# A 94-residue minibinder against an actinomycete winged helix protein

The surface covered by the binder lay on a winged helix DNA-binding domain-containing protein from Actinomycetes. It was assembled from helices, strands and loops, with leucine, proline, methionine and aromatic side chains set among charged ones, chiefly arginines. All structures and binding effects described here, however plausible, were computed rather than measured.

Target sequence: MARRMLCGMRHLKDDELVPALSAELGEELRAAAYARVDTVLGPARMLSPLGNYLIARPAARAAAHRITERTDVPLDAAMILGVTADALHVWRADPMLNRVGEHVGQVALDRITDLTVTPGRSWQQVTIVLVGGEKIEIEGRGAAHLLAAAYRESRAG

Starting binder: QIDIDKAKTEKEREEVIDYLVDKYAKNYKRKGRTENIEKKLKAARQLLKDIFAYLKEKGEEITKELLKNMLINAREYFGPNELLDELYAVVDAL

Here is the predicted structure of the unmutated complex.
Amino acid sequence: MARRMLCGMRHLKDDELVPALSAELGEELRAAAYARVDTVLGPARMLSPLGNYLIARPAARAAAHRITERTDVPLDAAMILGVTADALHVWRADPMLNRVGEHVGQVALDRITDLTVTPGRSWQQVTIVLVGGEKIEIEGRGAAHLLAAAYRESRAG
Amino acid sequence: QIDIDKAKTEKEREEVIDYLVDKYAKNYKRKGRTENIEKKLKAARQLLKDIFAYLKEKGEEITKELLKNMLINAREYFGPNELLDELYAVVDAL
Repeated sequence: MARRMLCGMRHLKDDELVPALSAELGEELRAAAYARVDTVLGPARMLSPLGNYLIARPAARAAAHRITERTDVPLDAAMILGVTADALHVWRADPMLNRVGEHVGQVALDRITDLTVTPGRSWQQVTIVLVGGEKIEIEGRGAAHLLAAAYRESRAG
Repeated sequence: QIDIDKAKTEKEREEVIDYLVDKYAKNYKRKGRTENIEKKLKAARQLLKDIFAYLKEKGEEITKELLKNMLINAREYFGPNELLDELYAVVDAL
């Protein structure tokens, strides 16, 4: 029996993330959500919103790179965050396409002193505070609010 | 009737865009609205061109399902947008 994922199964809706990525990872994700590094968009100069998004992509990639260098947390400009019993996992992703990429890495939850999600209509502010006081401020959608609950559950036992 | 899922060449993709813009225009006119239609049609065409260019850049095949999902996700990414909602309705009806 083949143990790898089929190539055509790389598109996952928000409510498919936990079951599919838990199976891939071989352990239970308590929560998972599409996430992004927010960037400041310039004035709208294109006829369509997608054009403005495309223009902003290099800035978002640069911002993600700077956060990764500063914190040693393996982020991407567009990603999936997942919480297990002991780690925060990161996958590359394209939230525009609901497309899941490679697993990038993880950070142990004992390196995180707080994980909070501020409610929003669509994209919710996700704040990760690391041992040492560094803060990561990014955005998540869908069930991102469950990342905070999962973090507290995993740390409380 | 056009099959989005079989559009492989640039000419076929342009025919899909033409078809969708035509359907959008008919829906707009059916509601008795003619103001700003030229601007709306231009915006619809550009959005579809941007979507198809993005899908090509990402190595995705263009399908009805992917186009519908992308229109939904674009709204999630950018917030409420009348053009995105109206084009979604056109594609969903196919």

The binder met this surface mainly through its second and third helices. Each mutant was built on, and compared with, the best design up to that point, called the parent sequence.

1. Relative to the parent sequence, Tyr54→His with Glu65→Gln was predicted to bind far worse. In helix 2, His54 kept the tyrosine's hydrogen bond to target Asp94 and its packing on target Leu54 and Leu97, but lost target Tyr53 and Met96. The smaller, more polar ring probably covered this patch poorly, although Gln65, which like the glutamate made no lasting contact, could have contributed.

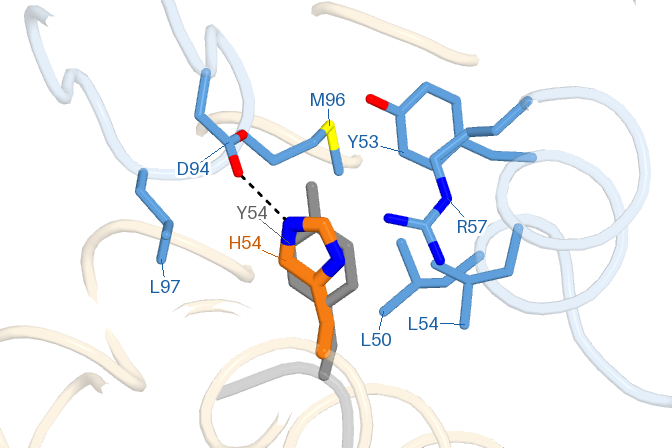
Tyr54→His near target Tyr53, Asp94, Met96 and Leu97, with the old side chain gray, the new one orange and target residues blue. Dashes in these pictures mark polar contacts in a single prediction; only those that persist from model to model count as bonds in the text.

2. For Tyr54→His with Tyr77→Glu, the computed comparison came out worse. His54 again lost target Tyr53 and Met96. In helix 3, Glu77 exchanged the tyrosine's packing for a salt bridge to target Arg36 and a hydrogen bond to target Trp123. The recurring histidine was the likelier liability.

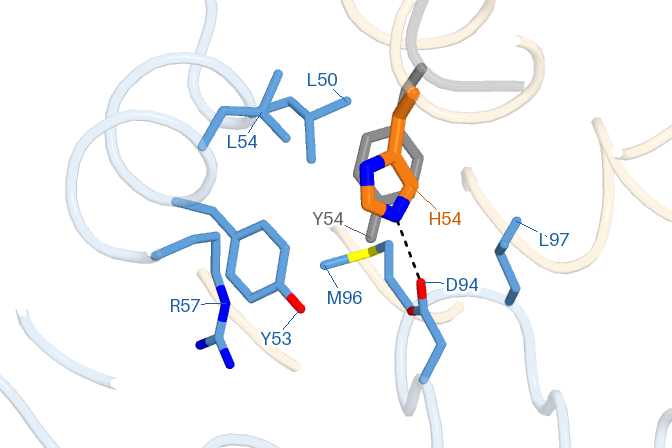
Tyr54→His beside target Tyr53, Leu54, Asp94 and Met96.

3. As far as predicted binding went, Gln46→Lys with Tyr77→Phe was detrimental. Phe77 still lay against target Arg36, Tyr53 and Met96 but no longer reached Trp123. Lys46 gave up a marginal contact in helix 2, and binder Lys58 lost its salt bridge to target Asp94. Neither change could be singled out.

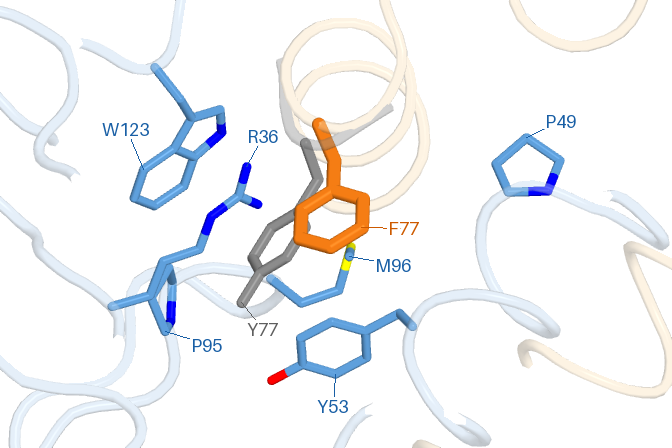
Tyr77→Phe among target Arg36, Tyr53, Met96 and Trp123.

4. Introducing Glu57→Trp and Lys58→Trp sharply decreased the predicted affinity. These helix 2 residues had formed salt bridges with target Arg57 and Asp94, respectively. The mutant could not be placed reliably on the target, so any explanation was tentative, but two bulky, uncharged rings plausibly suited this charged region badly.

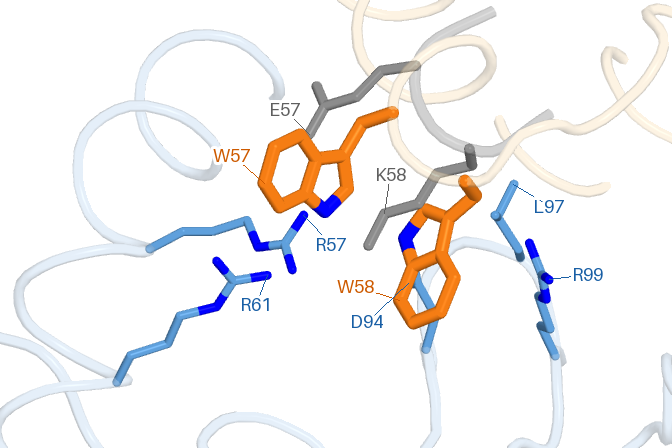
Glu57→Trp and Lys58→Trp, shown with target Arg57, Asp94 and Arg99.

5. Under Lys40→Arg and Leu66→Val, the modelled interface became neither stronger nor weaker. Position 40 stayed clear of the target. The shorter Val66 in helix 3 lost faint contacts with target His11 and Leu97, and binder Met70 also left Leu97, apparently at little cost. The starting design remained the parent sequence.

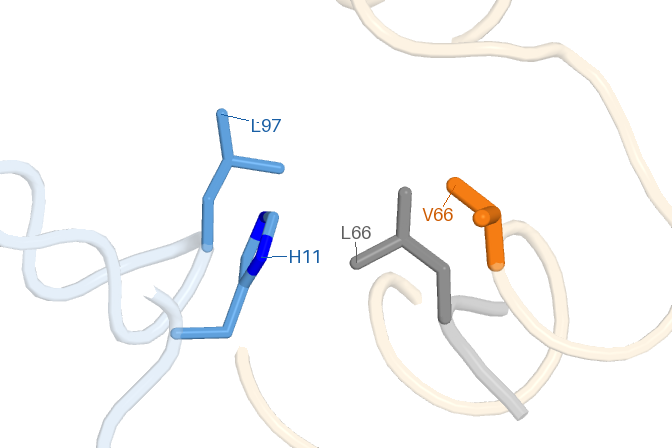
Leu66→Val near target His11 and Leu97.

6. Compared with the parent sequence, Leu66→Arg with Phe78→Met was predicted to bind better. The long Arg66 rested against target His11, which leucine had only grazed. At the end of helix 3, Met78 kept target Pro49 but gave up Leu50 and Tyr53. The firmer His11 contact may have helped, though the changes were not separated. Both were carried forward.

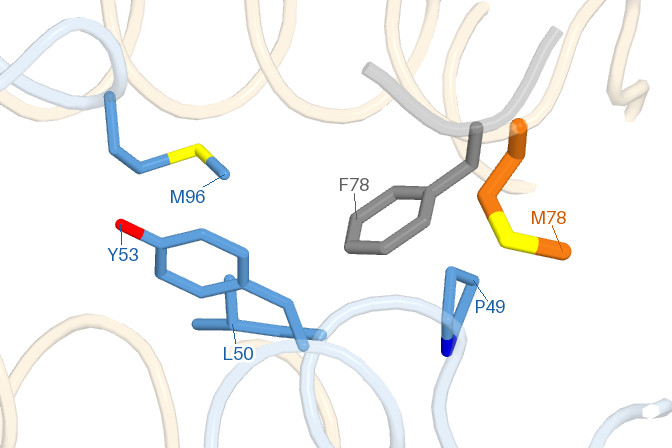
Phe78→Met beside target Pro49, Leu50 and Tyr53.

7. Set against this new parent sequence, Ile51→Val with Tyr54→Phe came out worse in the calculation. Val51 packed against target Leu50, which isoleucine by then only brushed. Phe54 preserved the tyrosine's packing but, lacking the hydroxyl, lost the hydrogen bond to target Asp94. Together with the histidine mutants, this suggested that position 54 needed both a large ring and a hydrogen-bond donor.

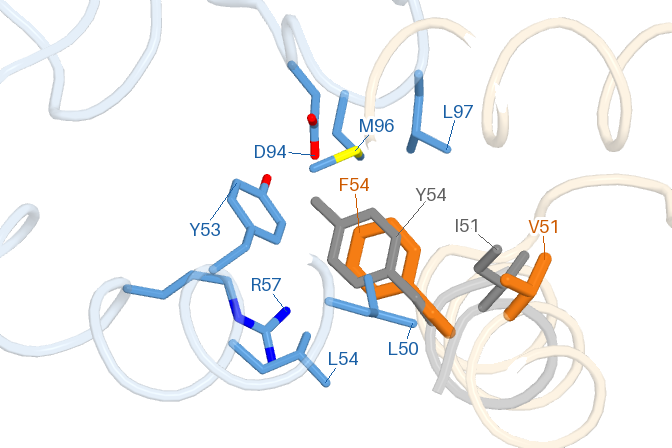
Ile51→Val and Tyr54→Phe near target Leu50, Tyr53 and Asp94.

8. For predicted binding, Ile51→Phe with Asn69→Asp was beneficial. Phe51 settled on target Leu50, which binder Tyr54 now also reached. Asp69 in helix 3 traded slight contacts with target Met96 and Asn98 for a salt bridge to target Lys13. Fuller nonpolar cover, charge pairing or both may have outweighed contacts lost at target Leu47 and Ser48. This mutant became the parent sequence.

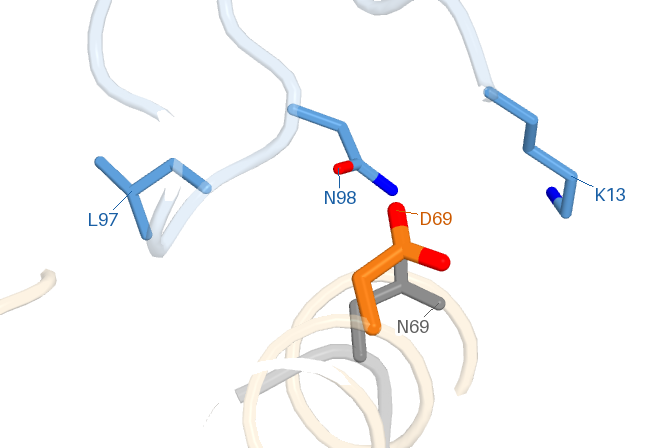
Asn69→Asp with target Lys13, Leu97 and Asn98.

9. Introducing Lys58→Leu and Leu84→Arg lowered the computed affinity. Leu58 removed a positive charge near target Arg57 and kept the backbone hydrogen bond to target Arg99, but lost the packing on target Leu97. Arg84 in helix 4 abandoned the leucine's contact with target Pro49, and binder Glu57 lost its salt bridge. These losses seemingly exceeded any relief from repulsion.

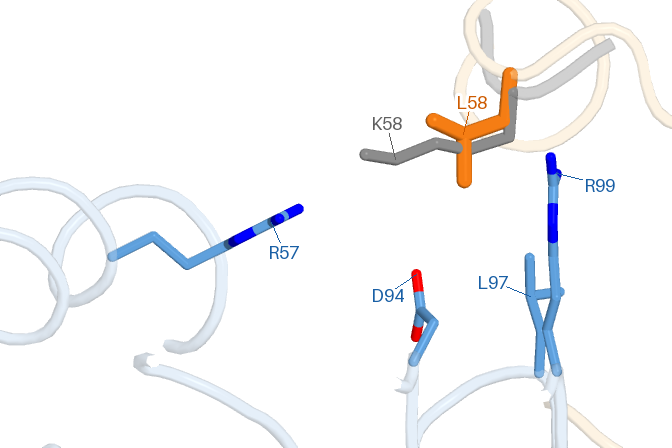
Lys58→Leu among target Arg57, Asp94, Leu97 and Arg99.

10. With Leu47→Met and Pro80→Glu, the predicted strength of the interface stayed about the same. Met47 in helix 2 lay on target Pro49 as leucine had, one nonpolar chain replacing another. Glu80, in a loop previously out of contact, merely skimmed target Arg121. Neither change was retained.

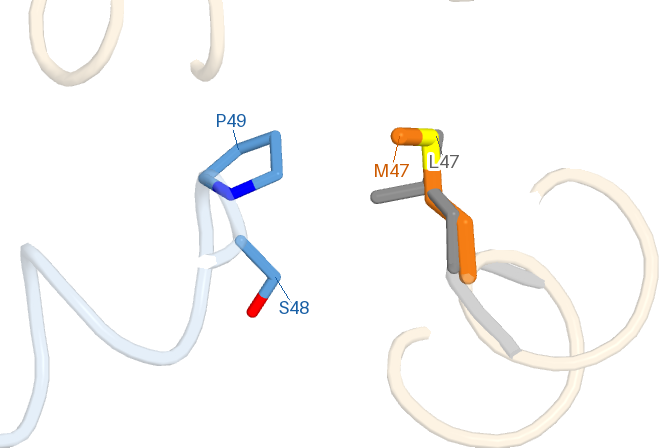
Leu47→Met beside target Ser48 and Pro49.

11. Relative to the parent sequence, Leu55→Glu with Glu65→Tyr was expected to bind far worse. Leu55 had only grazed target Leu97, while Glu65 by then formed a salt bridge with target Lys13. No trustworthy bound arrangement emerged. Losing that bridge, or placing charge where leucine may have supported the binder's fold, were possible causes.

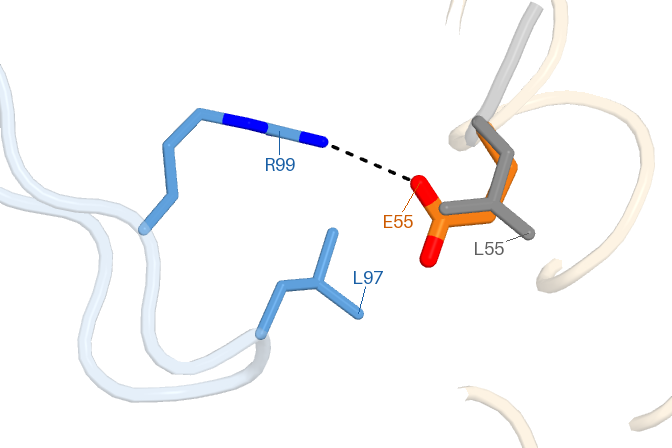
Leu55→Glu, shown with target Leu97 and Arg99.

12. For Ala74→Leu with Tyr77→Phe, the calculation returned a result roughly equivalent to the parent sequence. Leu74 in helix 3 packed on target Pro49, Leu50 and Met96, where alanine had made little contact. Phe77 kept target Arg36 and Tyr53 but lost Asn52, and the Asp69 salt bridge disappeared. Gains and losses may have cancelled, and the parent sequence stood.

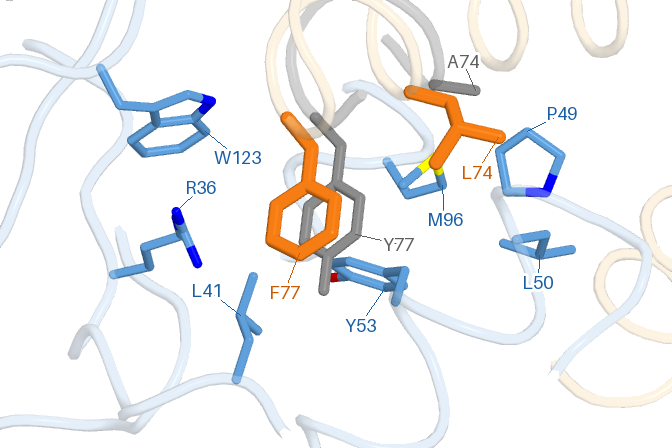
Ala74→Leu and Tyr77→Phe among target Arg36, Pro49, Leu50, Tyr53 and Met96.

13. In terms of modelled binding, Leu55→Gly with Lys58→Leu was detrimental. Both positions lost touch with target Leu97, and binder Glu60 stopped packing on target Arg99. Leucine again appeared a poor substitute for the longer lysine, although glycine may also have loosened helix 2.

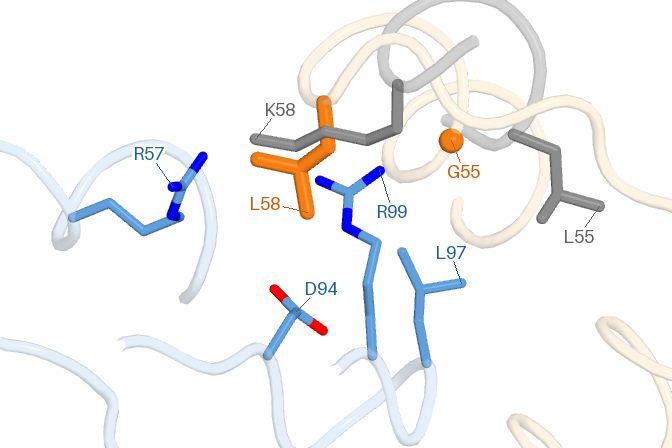
Leu55→Gly and Lys58→Leu near target Asp94, Leu97 and Arg99.

14. Introducing Asp50→Lys and Pro80→Tyr left the predicted affinity essentially unchanged. Lys50 in helix 2 leaned on target Leu50, which aspartate had scarcely met, while Tyr80 found no lasting partner. Tolerance of a charge reversal suggested that the acid at position 50 mattered little. Neither change was kept.

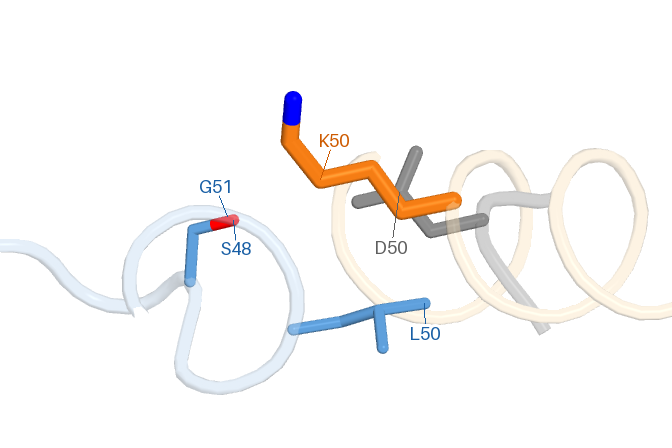
Asp50→Lys beside target Ser48, Leu50 and Gly51.

15. Under Asp50→Gly and Tyr77→Glu, the predicted interface became stronger. Gly50 remained marginal. The tyrosine had packed on target Arg36, Asn52 and Tyr53, whereas Glu77 formed a salt bridge with Arg36, accepted hydrogen bonds from Asn52, Tyr53 and Trp123, and also lay against Pro49. This ring of donors probably suited a carboxylate, even though the Asp69 bridge was lost. Glu77 had been less fully bonded in mutant 2, where it accompanied His54, and was never tested alone. Both changes were kept.

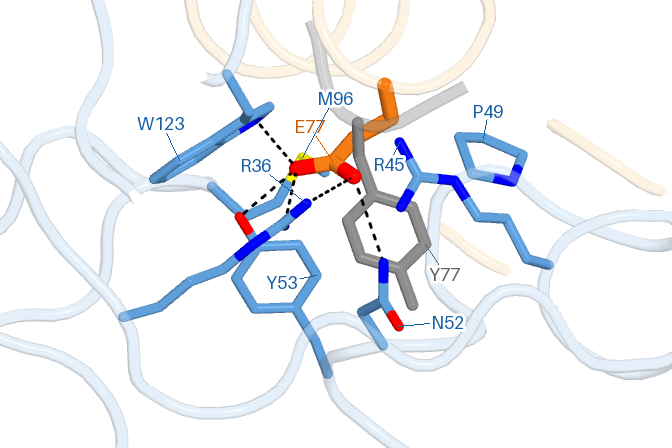
Tyr77→Glu among target Arg36, Asn52, Tyr53 and Trp123.

Mutant 15 was the best design overall, with a confidently modelled interface and far better predicted binding than the start. It carried Asp50→Gly, Ile51→Phe, Leu66→Arg, Asn69→Asp, Tyr77→Glu and Phe78→Met.

Final binder: QIDIDKAKTEKEREEVIDYLVDKYAKNYKRKGRTENIEKKLKAARQLLKGFFAYLKEKGEEITKERLKDMLINAREEMGPNELLDELYAVVDAL

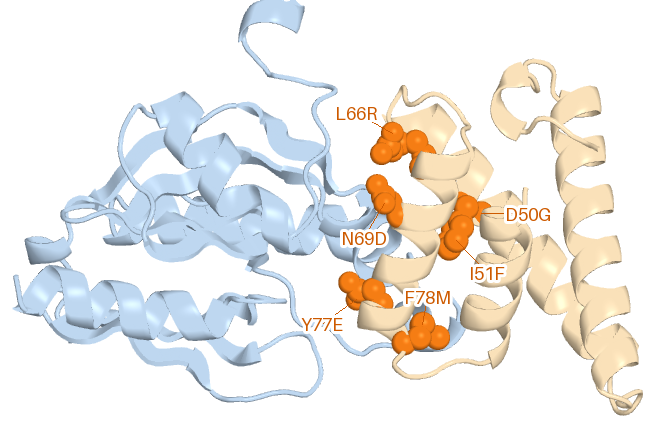
The whole final complex, with the target pale blue, the binder pale orange and side chains that differ from the start as orange spheres.

The predictions favored nonpolar cover over target Pro49, Leu50, Met96 and Leu97, supplied by binder Leu47, Phe51, Met70, Ala74 and Met78. At the center they favored Tyr54, combining broad packing with a hydrogen bond to target Asp94. Around it, the preferred design placed acids at binder positions 57, 60 and 77, facing target Arg57, Arg99 and Arg36, with Lys58 reaching target Asp94 and Leu97 and Arg66 reaching target His11. Binder Asn73, never varied, hydrogen-bonded to target Asn98 and the nearby backbone.

Binder positions 40, 50 and 80 appeared permissive. Because changes always came in pairs, the warnings were inferences: the predictions disfavored histidine or phenylalanine at 54, leucine at 58, paired tryptophans at 57 and 58, and replacement of Leu55 or Glu65.